Designing a minibinder against a DUF2267 protein

Our target is a DUF2267 domain-containing protein from Aurantimonadaceae.

Here is the target sequence: MSQLTDRVAAAADISPDTANQAIGHILAFMREEGDNQAVGEMISKTPGAQDSIAAAGDPSFNGGGIMALGGKLMGLGLDMGQMRTIAVEMVAEAKAAVGEETVDRAISSVPGLAQFV

And here is the starting minibinder: GKRMLSLEELNEFFKKAFQAFERLEERGENTIEAVARLMKKVVEKLEAHGVPPELARKLREIYEKFKDSPPEDFLFFLIRLYVAYEAELEKRQ

The predicted pose of the binder on its target:
């Protein structure tokens, strides 16, 4: 398990497998909806990020936006507080790995995501 | 009545609903009262698309739960509506 997965699991009080799945869904969503350059850099430079996407099954959101993401996360058994905690911890780890400017640009490029963090 | 939205129409509907919320934020008009009015309008528009009575009740329950919440919870409100509506669409396929 990556350090990201372990931090998220501890912070949200969920299993490492659930954390890994949640992270994968969020990253795949960002890749689908966000700025390719900023999100791609974030994923490539954050340890474990690509593995988490693969663990989630490289999901598609079919144009449903943040609503479809939220539905998938609720399907993992997560409540609203856990979803926010996961997003906050992921942003913190990504900022440590790739810097605030890139992460802020990635987040801003994804409709609705900034309100979680 | 009318038929329920397709998945594609549902996705477009929720994008527009979120854009309406973003416009309130941009204007500094995202008060609890203004967002609650938007929430009510969202539910009413969904109900206009031929929803079964059980779904209509669930949509209104979600509205009642969120109408007094902080404005930033609007996204969670939309997620709850989306999940309920999408689940009904899935039953019909």
């Amino acid at each position: 398990m990556s350090q990201l997965t372990d931090r998220v699991a501890a912070a949200a009080d969920i299993s490492p497998d659930t954390a890994n799945q949640a992270i994968g869904h969020i990253l795949a969503f960002m890749r689908e909806e966000g700025d390719n350059q900023a999100v791609g850099e974030m994923i490539s430079k954050t340890p474990g990020a690509q593995d988490s996407i693969a663990a989630a099954g490289d999901p598609s959101f079919n144009g449903g936006g943040i609503m479809a993401l939220g539905g998938k996360l609720m399907g993992l058994g997560l409540d609203m507080g856990q979803m926010r905690t996961i997003a906050v911890e992921m942003v913190a780890e990504a900022k440590a790995a790739v810097g605030e400017e890139t992460v802020d640009r990635a987040i801003s490029s994804v409709p609705g995501l900034a309100q979680f963090v | 009545g009318k038929r329920m939205l397709s998945l594609e129409e549902l996705n477009e509907f929720f994008k527009k609903a979120f854009q309406a919320f973003e416009r309130l934020e941009e204007r500094g008009e995202n008060t609890i009262e203004a967002v609650a009015r938007l929430m009510k309008k969202v539910v009413e528009k969904l109900e206009a698309h031929g929803v079964p009575p059980e779904l209509a009740r669930k949509l209104r329950e979600i509205y009642e739960k969120f109408k007094d919440s902080p404005p930033e919870d609007f996204l969670f409100f939309l997620i709850r509506l989306y999940v309920a509506y999408e689940a009904e669409l899935e039953k019909r396929q």

Every structure and every change in binding described here is a computational prediction, and none has been confirmed by measurement.

We begin with three swaps in the binder's fourth helix. With L75H, L78V and I79M, the design is predicted to rank far below the start. All three original side chains rest on target M67, with L75 also reaching target I66 and F116, and I79 target G70. Afterwards, the binder cannot be placed reliably. A hydrophobic patch is probably disrupted, though we cannot blame any one swap.

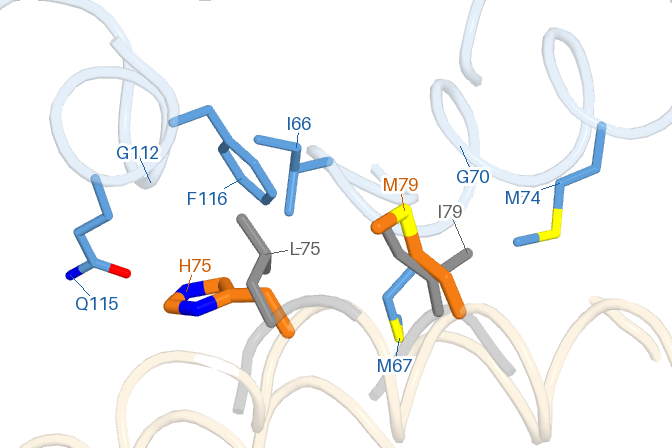
I79M and L75H near target I66, M67, G70 and F116, with old side chains gray, new ones orange and target residues blue. Dashes in these pictures mark polar contacts in a single prediction; a bond that most other predictions lack is treated as absent in the text.

For E25L with F76L, predicted binding is lower. In the starting binder, E25 on the first helix hydrogen bonds to target Q115, and F76 on the fourth lies against target M80, R84 and F116. The variant has no dependable bound structure. Leucine supplies neither the hydrogen bond nor the broad ring, and either loss could matter.

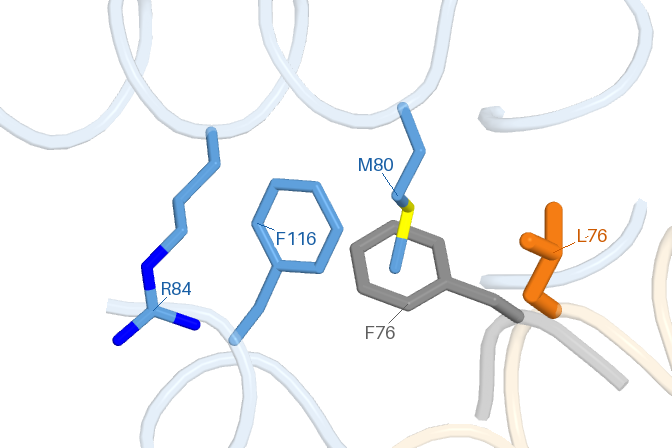
F76L beside target M80, R84 and F116.

The design carrying K15T, F18Y and E72Q shows a loss of predicted affinity. Binder K15 and E72 only graze target G63 and Q115, respectively, while F18, in the first helix, sits against target G112 and Q115. That makes the added hydroxyl a suspect, but the new arrangement is too uncertain to tell us.

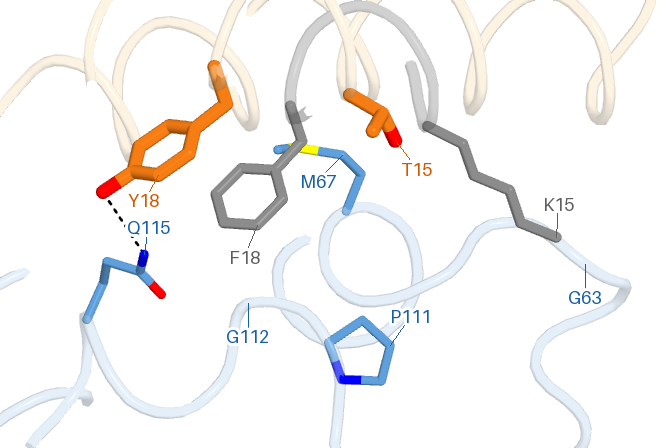
F18Y and K15T near target G63, G112 and Q115.

Next comes R80L, in the fourth helix, and the prediction is that it is probably a neutral change. Arginine touches target M74 and M80, and leucine keeps only M74. So the positive charge seems dispensable here. With nothing gained, we keep the arginine.

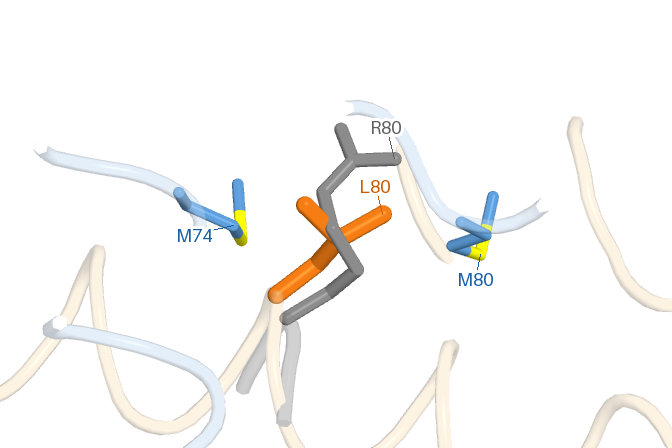
R80L beside target M74 and M80.

In the L78W mutant, modelled binding is diminished. The binder's leucine rests on target M67, and with tryptophan no convincing complex emerges. The double ring may be too bulky for this spot.

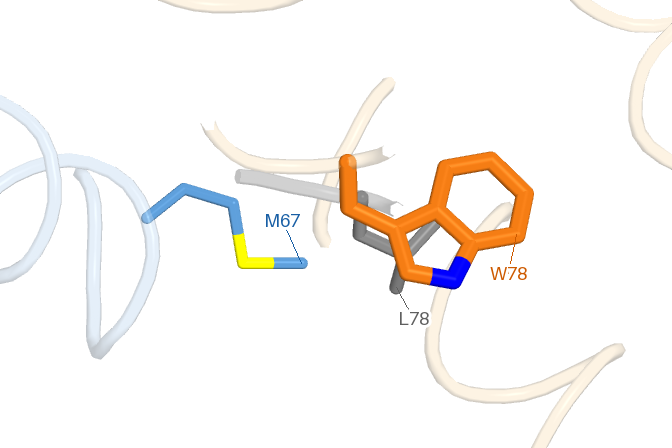
L78W next to target M67.

With I79Y, one residue along, the binder is expected to rank below the start. Isoleucine lies over target M67 and G70, whereas the tyrosine variant finds no clear placement. Glycine leaves the target's helical backbone exposed, and a long, rigid ring may not fit so close to it.

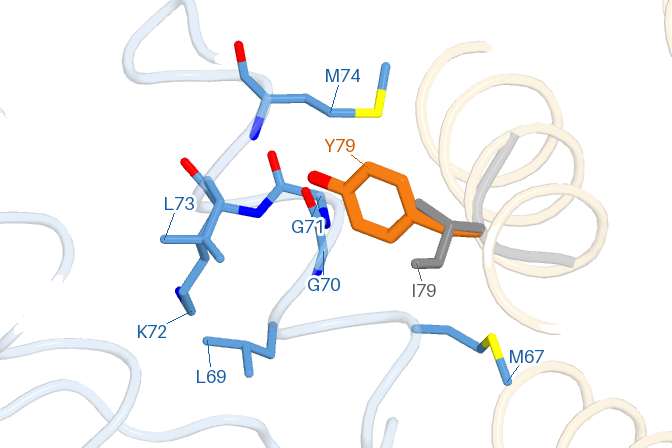
I79Y, laid onto the earlier design's pose, near target M67, G70, G71 and M74.

For L75E, computed binding is much higher, and this becomes the best design so far. Leucine touches target I66, M67 and F116. Glutamate keeps I66 and F116, gives up M67 and reaches target G112 and Q115. Perhaps this position borders both oily and polar surface, suiting a carbon stem with a charged tip, although the contacts hardly explain so large a gain.

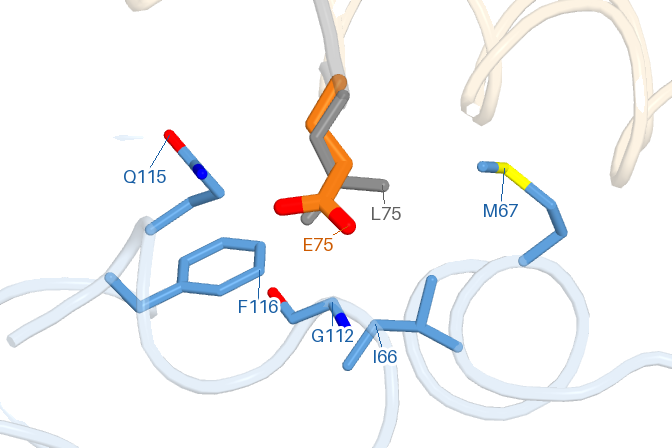
L75E among target I66, M67, G112, Q115 and F116.

Building on that design, I79F brings a large loss of predicted affinity. Isoleucine's fit against target M67 and G70 gives way to a complex that cannot be modelled with confidence. Since phenylalanine and tyrosine both fare badly, the trouble is probably the ring itself.

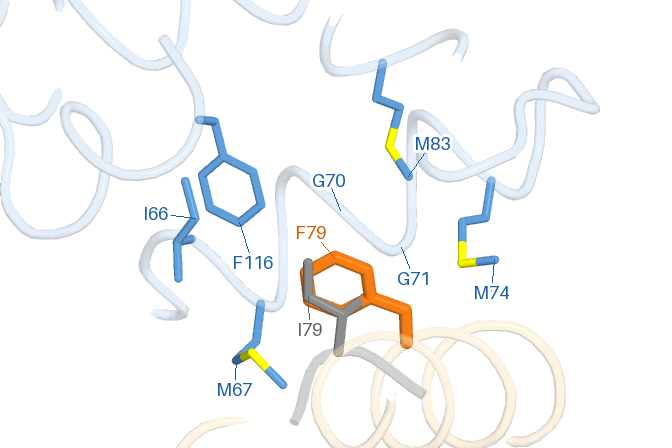
I79F near target M67, G70, M74 and F116.

Now take F18L with R80Y, which by prediction is probably a better binder. Binder residue 18 shifts from target G112 and Q115 onto M67, a natural partner for leucine, and residue 80 stays on target M74. Elsewhere, binder D73 picks up target M80, and binder E75 lets go of target I66. We cannot divide the credit, and both swaps join E75 in the best design so far.

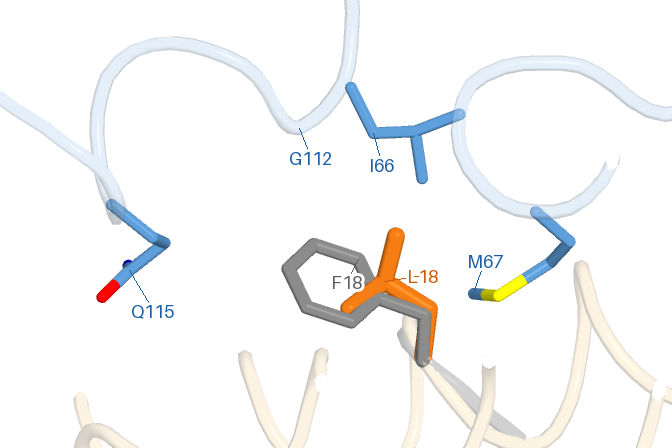
F18L near target I66, M67, G112 and Q115.

In the mutant with N11D and A48K, predicted binding is sharply diminished. Binder N11, in the first helix, hydrogen bonds to the backbone of target N62 and nestles against G63 and G64 in the same loop. Aspartate merely brushes G64, perhaps because it lacks asparagine's hydrogen bond donor. Binder residue 48 has no lasting target contact either way, though it could act indirectly. New contacts from binder Y80 to target M80, and from binder V83 to target M74, do not compensate.

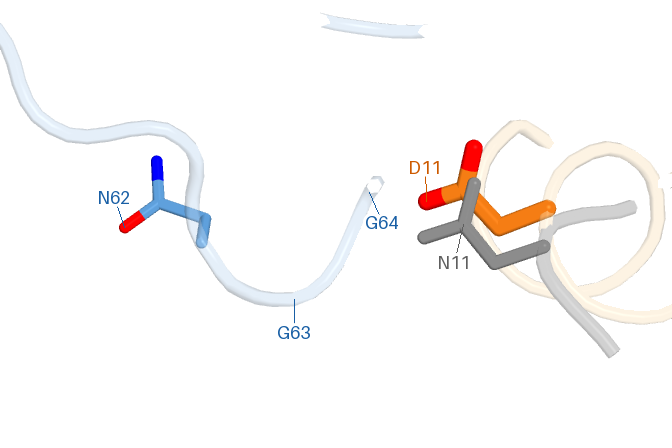
N11D beside target N62, G63 and G64.

With F66L, E75R and Y82L, the binder is predicted to rank far below the best design so far. Beforehand, binder F66, in the third helix, touches target M80, E75 meets target G112, Q115 and F116, and Y82 covers target M67. Afterwards, we have no trustworthy complex. The removal of either ring, or the reversed charge, could be responsible.

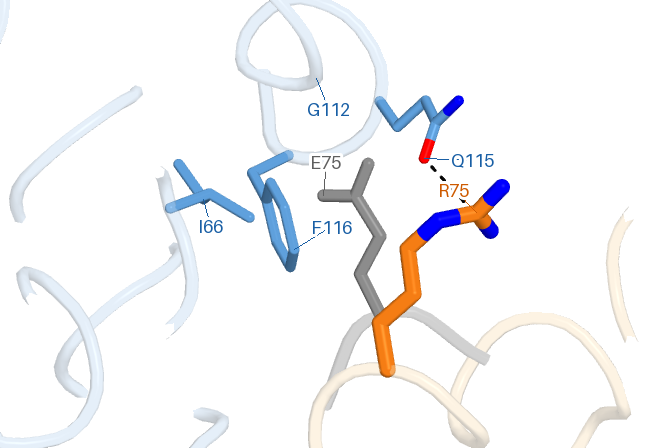
E75R near target I66, G112, Q115 and F116.

For T31S, K45E and E75L together, predicted binding is higher, and all three are carried forward. Binder residue 31, in a loop, and residue 45, in the second helix, make no persistent target contact. The restored leucine trades target G112 for I66 and M67 while keeping Q115 and F116, and binder V83 gains target M74. Remember that glutamate beat leucine earlier. The preference may depend on the surroundings, which now include binder L18 and Y80, or the other two swaps may supply the gain.

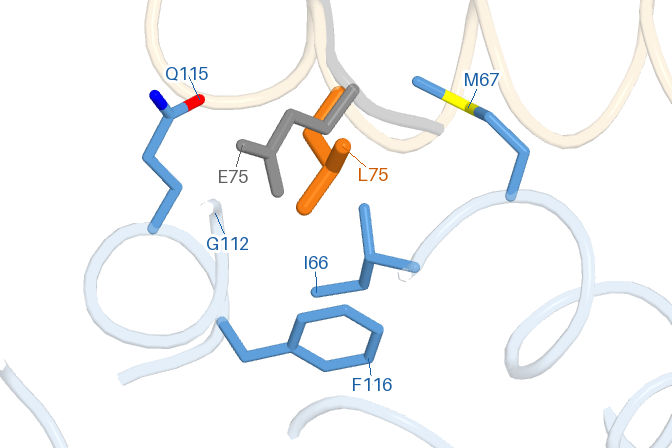
E75L among target I66, M67, G112, Q115 and F116.

The single swap H49R gives a large loss of predicted affinity. Neither side chain, on the binder's second helix, holds on to the target, yet binder F21 loses touch with target Q115. The direct contacts do not explain this, and a shift within the binder's fold is one possibility.

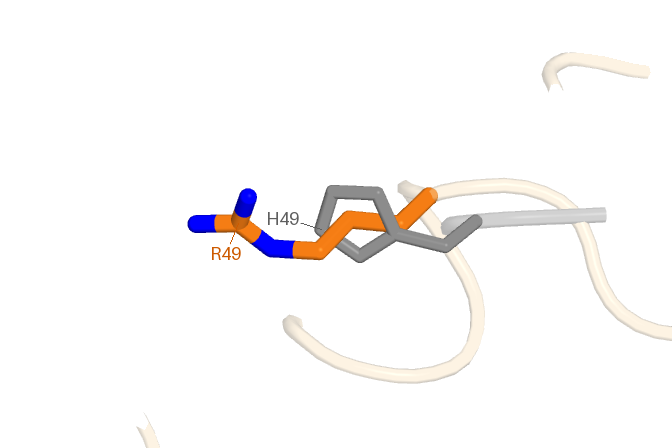
H49R, with no target residue close enough to be drawn.

Then we have M39K with V51I, probably a worse binder according to the prediction. These positions, in the binder's second helix and a loop, have no stable target contact before or after. Putting a charge in place of methionine might disturb the binder's own packing, but the interface offers no explanation.

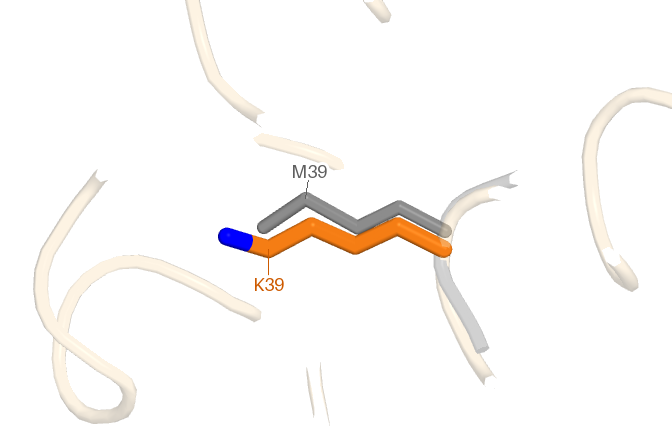
M39K, with no target residue near enough to show.

In the mutant combining M39K, H49R and V51I, modelled binding is greatly diminished. None of these positions engages the target steadily, but binder N11 loses its hydrogen bond to target N62 and its contact with G63. This again suggests an indirect effect, in keeping with H49R alone.

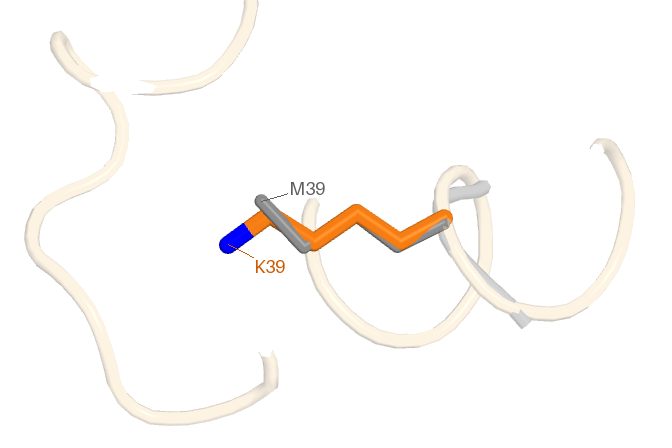
M39K in the triple mutant, with no target residue within drawing range.

With L78F, back on the fourth helix, the binder is expected to rank far below the best design so far. Phenylalanine touches target M67 just as leucine does, while binder Y82 gains target A68 and binder V83 loses target M74. Taken with the tryptophan result, this suggests that a ring here changes how the helix sits.

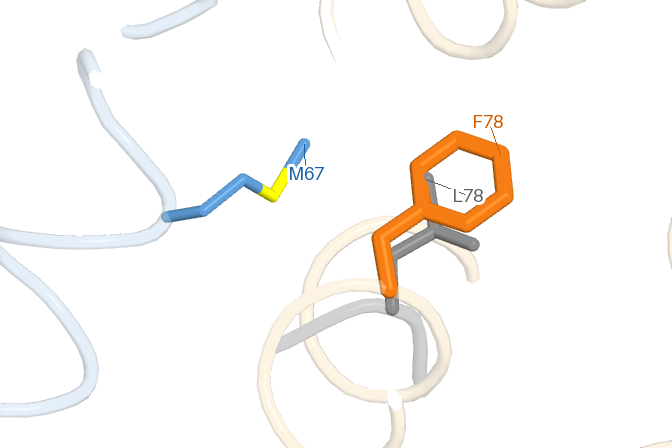
L78F next to target M67.

For I79L with Y80F, computed binding is much lower. Binder residue 79 keeps target M67 and G70 but exchanges F116 for M74 and M83. Residue 80, stripped of its hydroxyl, touches target M80 but loses the hydrogen bond to that backbone and the contact with target M74. Binder N11 also loses its hydrogen bonds to target N62 and G63, and binder D73 leaves target M80. Either modest swap may have shifted the whole interface.

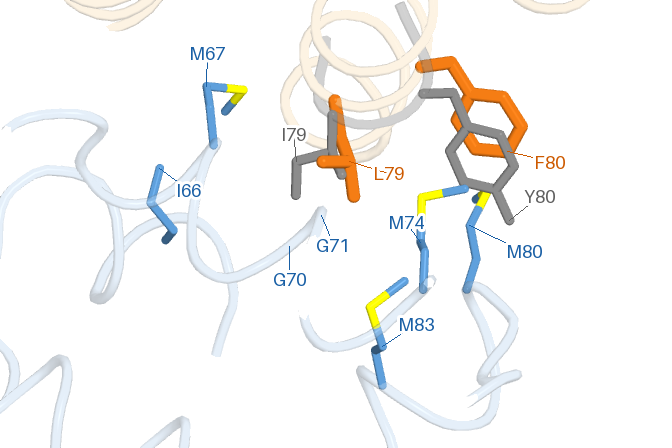
I79L and Y80F near target M67, G70, M74, M80 and M83.

The best design overall therefore carries F18L, T31S, K45E and R80Y, with leucine back at position 75. It is predicted to bind far better than the start, and its interface is modelled with confidence.

Here is its sequence: GKRMLSLEELNEFFKKALQAFERLEERGENSIEAVARLMKKVVEELEAHGVPPELARKLREIYEKFKDSPPEDFLFFLIYLYVAYEAELEKRQ

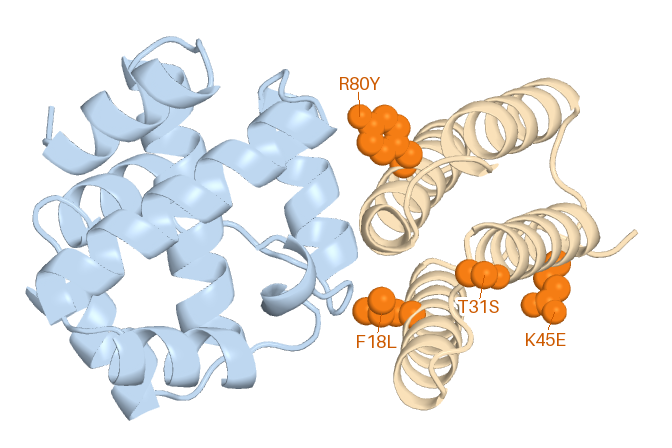
The whole final complex, with the target pale blue, the binder pale orange and the side chains that differ from the start as orange spheres.

So what does this target want? The predictions favor hydrophobic cover for its methionines. Binder F14, L18, L75, L78, I79 and Y82 surround target M67. Binder Y80 and V83 meet target M74, and binder F66 and F76 meet target M80, with F76 extending to target M83, R84 and F116. Binder F21 rests on target Q115.

Around this core, the favored design has a few polar links: the amide of binder N11 to the backbone of target N62 and G63, binder Y80 to the backbone of target M80, and a salt bridge from binder D73 to target R84. Binder position 75 can take leucine or glutamate, apparently depending on context, while histidine and arginine there appear only in losing combinations.

Above all, the predictions favor keeping the binder's leucine at 78 and isoleucine at 79, and avoiding aromatic rings at both. They also argue against arginine at binder position 49 and, less directly, against aspartate at 11 or lysine at 39. Even a swap away from the target can be costly for predicted binding.